Side-chain swaps in a nanobody against a resolvase/invertase-type recombinase domain

The site on this target, a resolvase/invertase-type recombinase catalytic domain-containing protein, mixes aromatic and aliphatic side chains with charged groups and exposed backbone, much of it in loops. A binder has to cover the nonpolar surface without stranding polar groups away from water. The structures and binding changes described here all come from a computational prediction for each variant, and none is measured.

Target sequence: MRAICFIQEVKSGDLTMRQQILICRKALRKLRWPCVQEVYAQAGTEDQPLSLRPGMADLLRAAADGEADVLIVVDAEHLHCGRPELEGLIASLLCYGIHTFGVKCGWIEPGGRHWMALPNYDSEV

Starting nanobody (VHH): QLQLVESGGGLVQAGGSMRLSCAASRNIDDFEMGWHRQAPGKQRELVAKILGDLTVYADSVKGRFTISRDNTKNTVYLQMNSLKVEDTAVYYCAASLPPSGSEYWGQGTQVTVSS

Numbering runs sequentially along each chain and follows no antibody scheme. In the starting model, the binder's CDR2 loop sets Leu51 and Leu54 against target Leu31 and Phe101, while its Lys49 hydrogen bonds to the backbone of target Cys105 and Met116. CDR3 reaches target His99 and Trp107 and joins framework residues around target Trp115. Each round modifies the best design so far, called the reference, and swaps are carried forward only when the variant surpasses it.

Round 1 makes Ser100Thr in CDR3, and predicted binding deteriorates relative to the reference. The serine only grazes target His99 and Glu109, yet with threonine the complex cannot be placed reliably. A branched side chain may disturb the loop, but the contacts themselves offer no explanation.

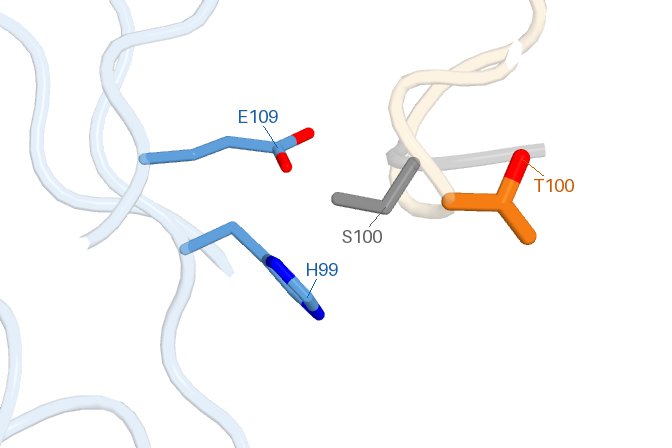
Ser100Thr near target His99 and Glu109, with the old side chain in gray, the new one in orange and target residues in blue. Dashes in these pictures mark polar contacts in a single prediction; the text counts only contacts that most of the models share.

Round 2 pairs Met33Val in CDR1 with Pro98Tyr in CDR3, and the modelled variant looks like a better binder than the reference. Binder position 33 stays at the fringe of target Met116, and the tyrosine rests on target Trp107 as the proline does. An aromatic ring may cover that indole more fully, although neither swap can be credited separately. Both enter the reference.

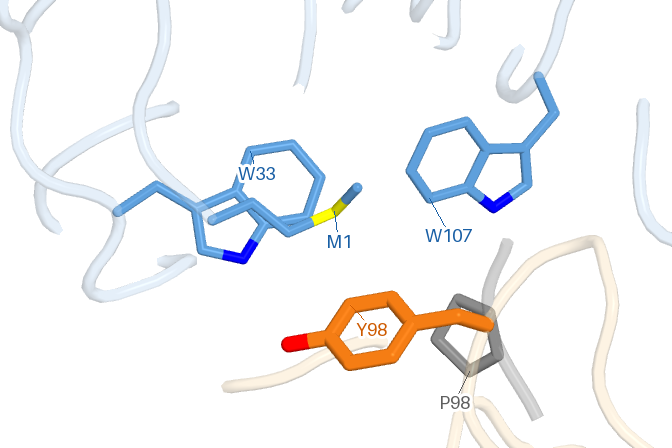
Pro98Tyr with target Met1, Trp33 and Trp107.

In round 3, the computed outcome of Ala94Met is a large loss of target engagement. Ala94, at the base of the binder's CDR3, puts its methyl group against target Trp115, whereas the methionine variant has no dependable docked arrangement. Binder His36 and Trp105 also press on this tryptophan, so there is probably little room for a long side chain.

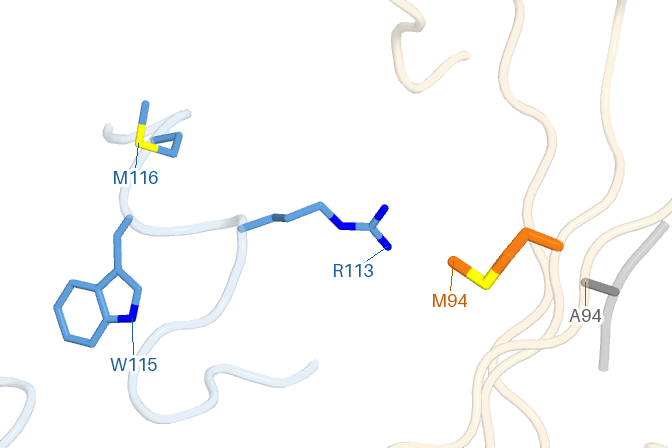
Ala94Met with target Arg113, Trp115 and Met116.

Round 4 combines Asp53Glu in CDR2 with Tyr98Phe in CDR3, and binding is predicted to weaken. The glutamate keeps the backbone hydrogen bond to target Lys30 and forms a salt bridge with target Arg32. The phenylalanine touches target Met1 and His99 as well as Trp107. However, the nanobody shifts, and amid other new contacts its Leu54 leaves target Ala27 and its Pro99 leaves target His99. The cost cannot be assigned to either swap, and both are dropped.

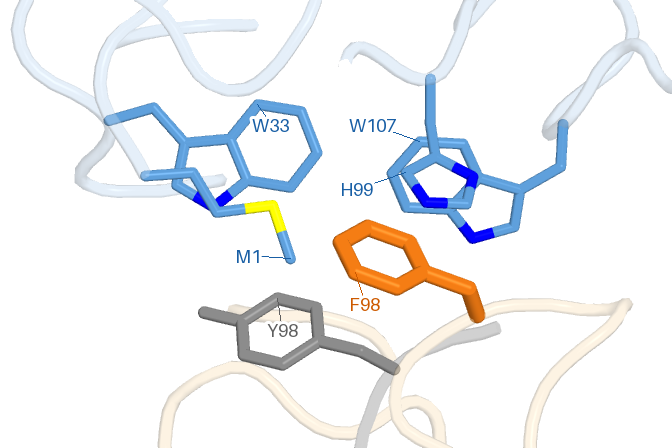
Tyr98Phe with target Met1, Trp33, His99 and Trp107.

The Ala95Phe variant of round 5 looks, in the model, like a poorer binder than the reference. This CDR3 alanine lies at the margin of target Trp115 and Met116, and the phenyl ring merely brushes Trp115. The added bulk finds no real target surface to cover and may instead crowd the nanobody's own loops.

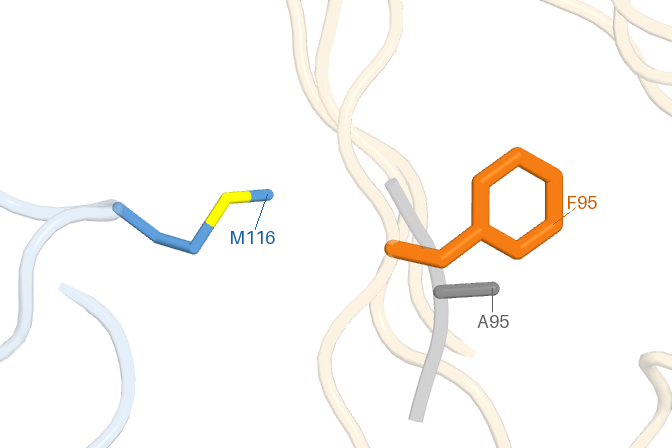
Ala95Phe near target Met116.

In round 6, the expected result of Ala94Val is reduced engagement. Valine loses the alanine's contact with target Trp115 and finds no lasting replacement. The binder also moves, separating its Glu32 from target Met116 and its Leu46 from target Met116 and Leu118. Even a modest branched group appears to disrupt the fit here, with effects that spread along the target loop.

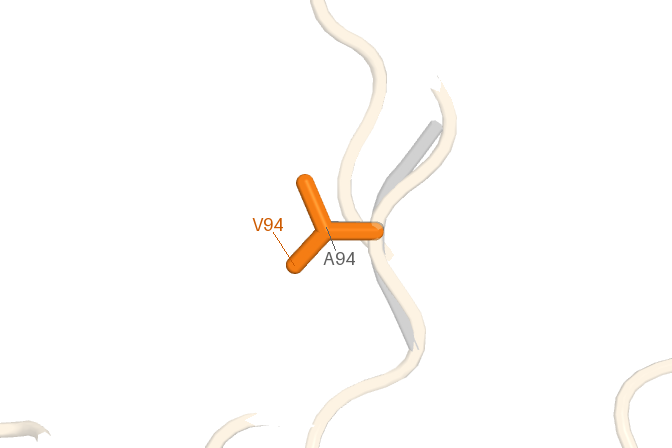
Ala94Val, with the old binder laid onto the new pose and no target residue near enough to be drawn.

Round 7 introduces Glu32Ala in CDR1 and Asp53Ser in CDR2, and computed binding declines. The alanine gives up the glutamate's hydrogen bond to target Trp107 and its contact with target Met116. The serine preserves the interactions with target Lys30 and adds a hydrogen bond to that residue's backbone. In the altered pose, binder Asp30 reaches target Met1 and Trp33, but binder Leu46 and Lys49 lose interactions with target Met116. Loosening around that methionine could explain the decline, though the two swaps are not separated.

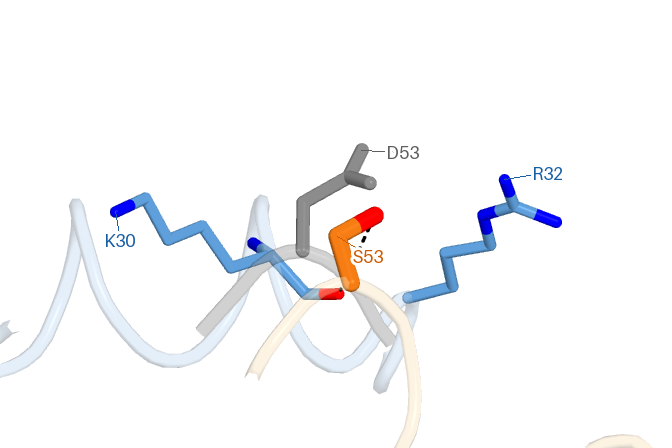
Asp53Ser with target Lys30 and Arg32.

Round 8 tests Ala58Gly in CDR2, which is modelled as a weaker binder than the reference. The alanine's faint contact with target Leu118 disappears. Binder Leu46 and Val56 also lose that leucine, and binder Lys49 loses its hydrogen bond to the backbone of target Met116. Glycine's flexibility may unsettle the neighbouring residues that hold this part of the target.

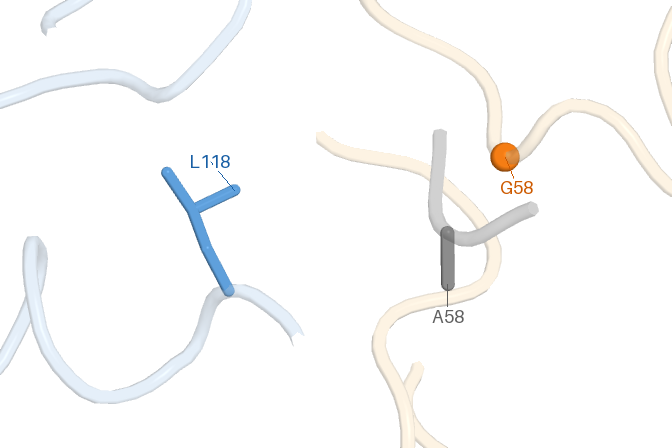
Ala58Gly near target Leu118.

In round 9, the predicted effect of Ala58Val with Ala94Ile is a large drop in engagement. The original alanines lie near target Leu118 and against target Trp115, respectively, and the variant's placement is too uncertain for its contacts to be read. The result agrees with the earlier enlargements at binder position 94, but a contribution from Val58 cannot be excluded.

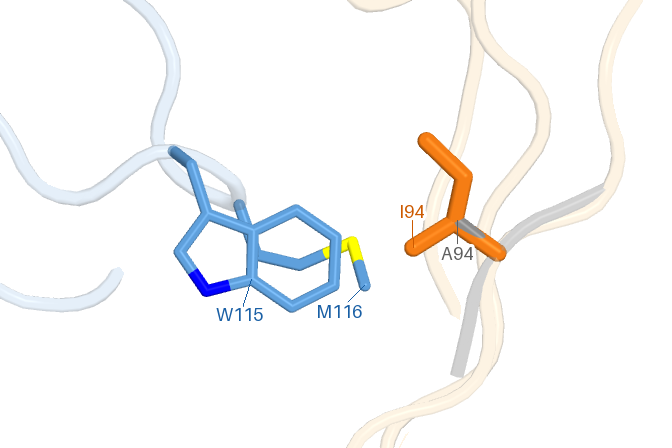
Ala94Ile with target Trp115 and Met116, the variant laid onto the earlier design's pose.

Round 10 joins Leu54Met in CDR2 to Ala95Leu in CDR3, and modelled binding falls below that of the reference. The methionine retains target Ala27, Lys30 and Leu31 but trades target Phe101 for Tyr121, while the new leucine makes no consistent contact. The nanobody repositions, bringing its Glu32 onto target Trp115 and breaking the hydrogen bond from its Lys49 to target Met116. Either swap could be responsible.

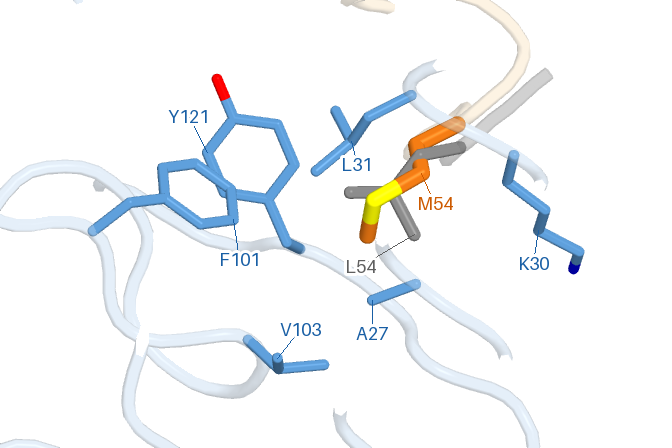
Leu54Met with target Ala27, Lys30, Leu31, Phe101, Val103 and Tyr121.

The Leu54Val variant of round 11 is predicted to be a far worse binder. Leucine spans the space between target Ala27, Lys30 and Leu31, on a helix, and target Phe101, on a strand. With valine, no trustworthy binding geometry emerges. Valine is also hydrophobic but is shorter and branches nearer the backbone, which suggests that this patch depends on reach and shape.

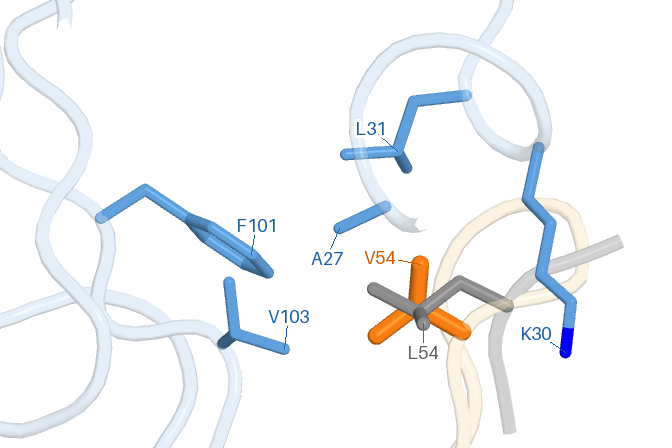
Leu54Val with target Ala27, Lys30, Leu31, Phe101 and Val103.

In round 12, Ala58Trp produces a computed loss of engagement. Despite its size, the indole only skims target Leu118, just as the alanine does, so the contacts do not account for the loss. Alanine stays, having fared better than both a smaller and a much larger residue.

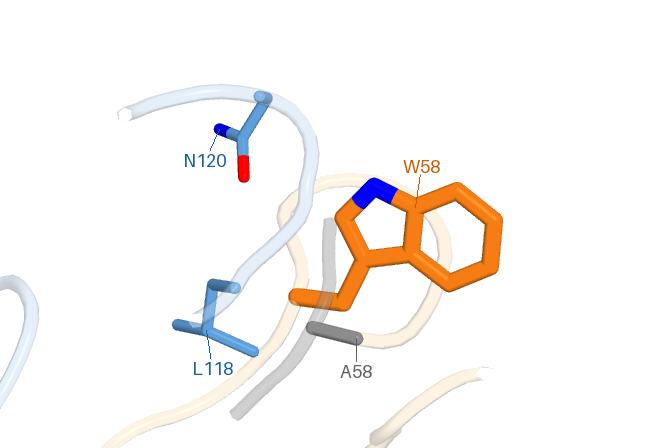
Ala58Trp with target Leu118 and Asn120.

Round 13 makes Ala94Gly and Pro99Leu in CDR3, and predicted binding deteriorates sharply. The leucine keeps the proline's contact with target His99 and adds target Met1, but the glycine scarcely reaches target Trp115. As the pose changes, binder Leu46 loses target Met116 and binder Val56 loses target Leu118. Removing the methyl group may leave a gap, and both swaps could make the loop less rigid, so the cause is not isolated.

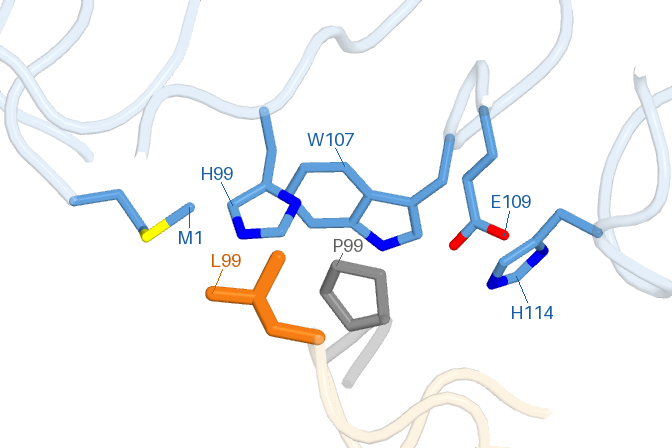
Pro99Leu with target Met1, His99, Trp107, Glu109 and His114.

Round 14 places Ser96Tyr in CDR3, and the computed variant looks like a stronger binder than the reference. The serine contacts only target Trp115. Tyrosine keeps that contact, extends across target His114 and Glu109, and hydrogen bonds to the glutamate. A broad ring tipped with a hydroxyl plausibly suits a surface where aromatic and acidic groups adjoin. The swap is carried forward.

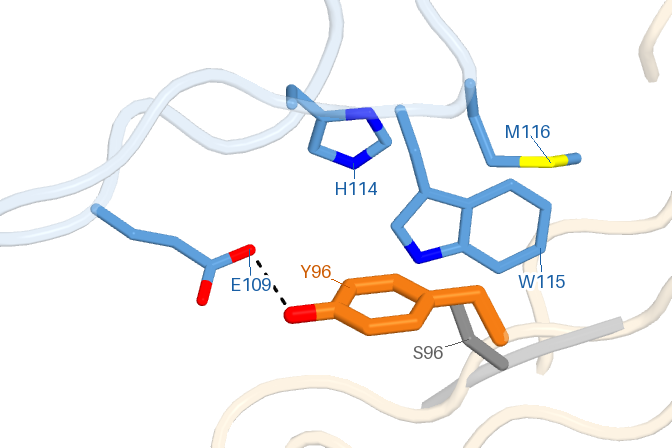
Ser96Tyr with target Glu109, His114, Trp115 and Met116, the old binder laid onto the new pose.

In round 15, the modelled outcome of Tyr98Phe on its own is weaker engagement. In the current reference, binder Tyr98 lies against target His99, Trp107 and Glu109 and hydrogen bonds to the histidine. Phenylalanine still touches both target rings and gains target Met1, but loses the hydrogen bond and the glutamate contact. Because the side chains differ only by a hydroxyl, that group appears to be worth keeping.

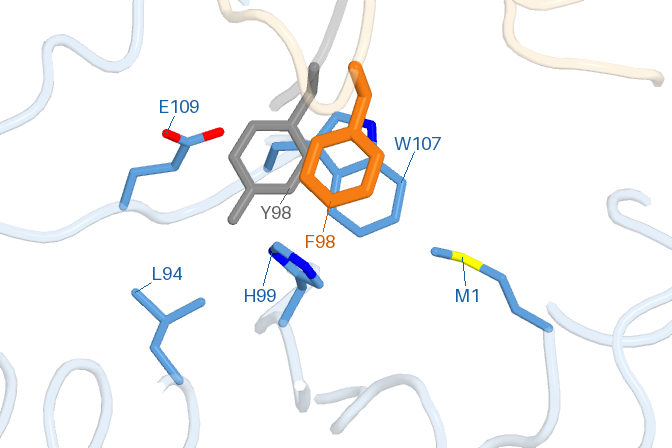
Tyr98Phe with target Met1, Leu94, His99, Trp107 and Glu109.

Round 16 introduces Gly101Arg in CDR3, and binding is predicted to improve over the reference. The glycine has no persistent contact with the target, whereas arginine lies along target Glu109 and forms a salt bridge with it. The gain probably comes from a long, positively charged side chain reaching the carboxylate from a previously unused position. Arg101 joins the reference.

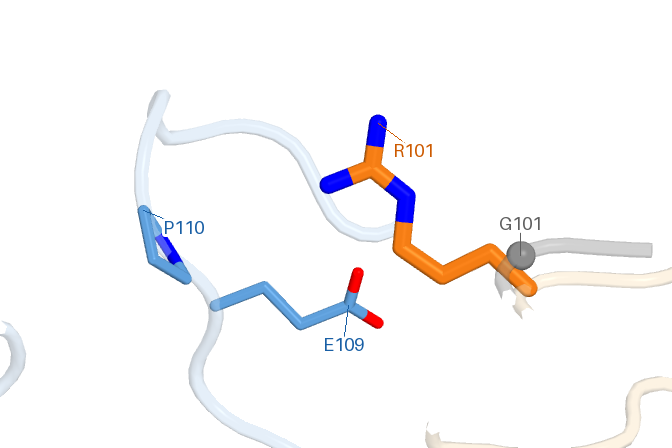
Gly101Arg with target Glu109 and Pro110.

Round 17 combines Leu54Met with Tyr98Arg, and the variant is expected to be a much poorer binder. The methionine loses the contact that leucine now makes with target Val103. The arginine gains a salt bridge to target Glu109 and a hydrogen bond to target His114, but forfeits the tyrosine's bond to target His99. Binder Tyr96 also stops packing against target Glu109, and binder Lys49 releases the backbone of target Cys105. Another arginine may compete for an already occupied glutamate, although the methionine could share the cost. Neither swap is kept.

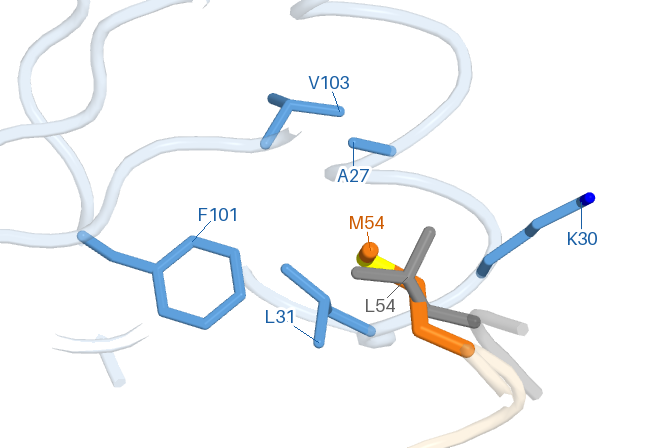
Leu54Met with target Ala27, Lys30, Leu31, Phe101 and Val103.

The best design overall is the one from round 16, carrying Met33Val, Ser96Tyr, Pro98Tyr and Gly101Arg. It is predicted to bind far better than the starting nanobody, and its interface is modelled with confidence.

Final sequence: QLQLVESGGGLVQAGGSMRLSCAASRNIDDFEVGWHRQAPGKQRELVAKILGDLTVYADSVKGRFTISRDNTKNTVYLQMNSLKVEDTAVYYCAAYLYPSRSEYWGQGTQVTVSS

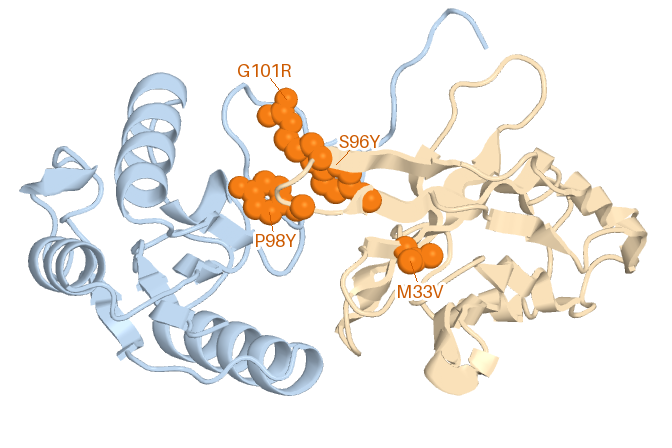
The whole final complex, with the target in pale blue, the binder in pale orange and the side chains that differ from the start as orange spheres.

The predictions favor a binder whose CDR3 offers both aromatic surface and polar partners around target Glu109. Tyrosine at binder position 96 bridges that glutamate and target His114 and Trp115. Tyrosine at 98 covers target Trp107 and hydrogen bonds to target His99, and arginine at 101 supplies the complementary charge. Binder Val33 is retained, but its own contribution is unknown.

Elsewhere, the predictions favor preserving the existing fit. Target Trp115 is best met by a small alanine at binder position 94, alongside binder His36, Glu103 and Trp105. The patch around target Leu31 and Phe101 takes binder Leu51 and Leu54, while binder Glu32, Leu46 and Lys49 hold target Met116, a grip that loosens in several lower-ranked variants. The swaps to avoid on their own evidence are larger residues at binder position 94, valine at 54, phenylalanine at 95 or 98, glycine or tryptophan at 58, and threonine at 100. Others, including methionine at 54, glycine at 94 and arginine at 98, fare poorly but are tested only in pairs. New contacts tend to help predicted binding when they extend the interface and leave its established contacts in place.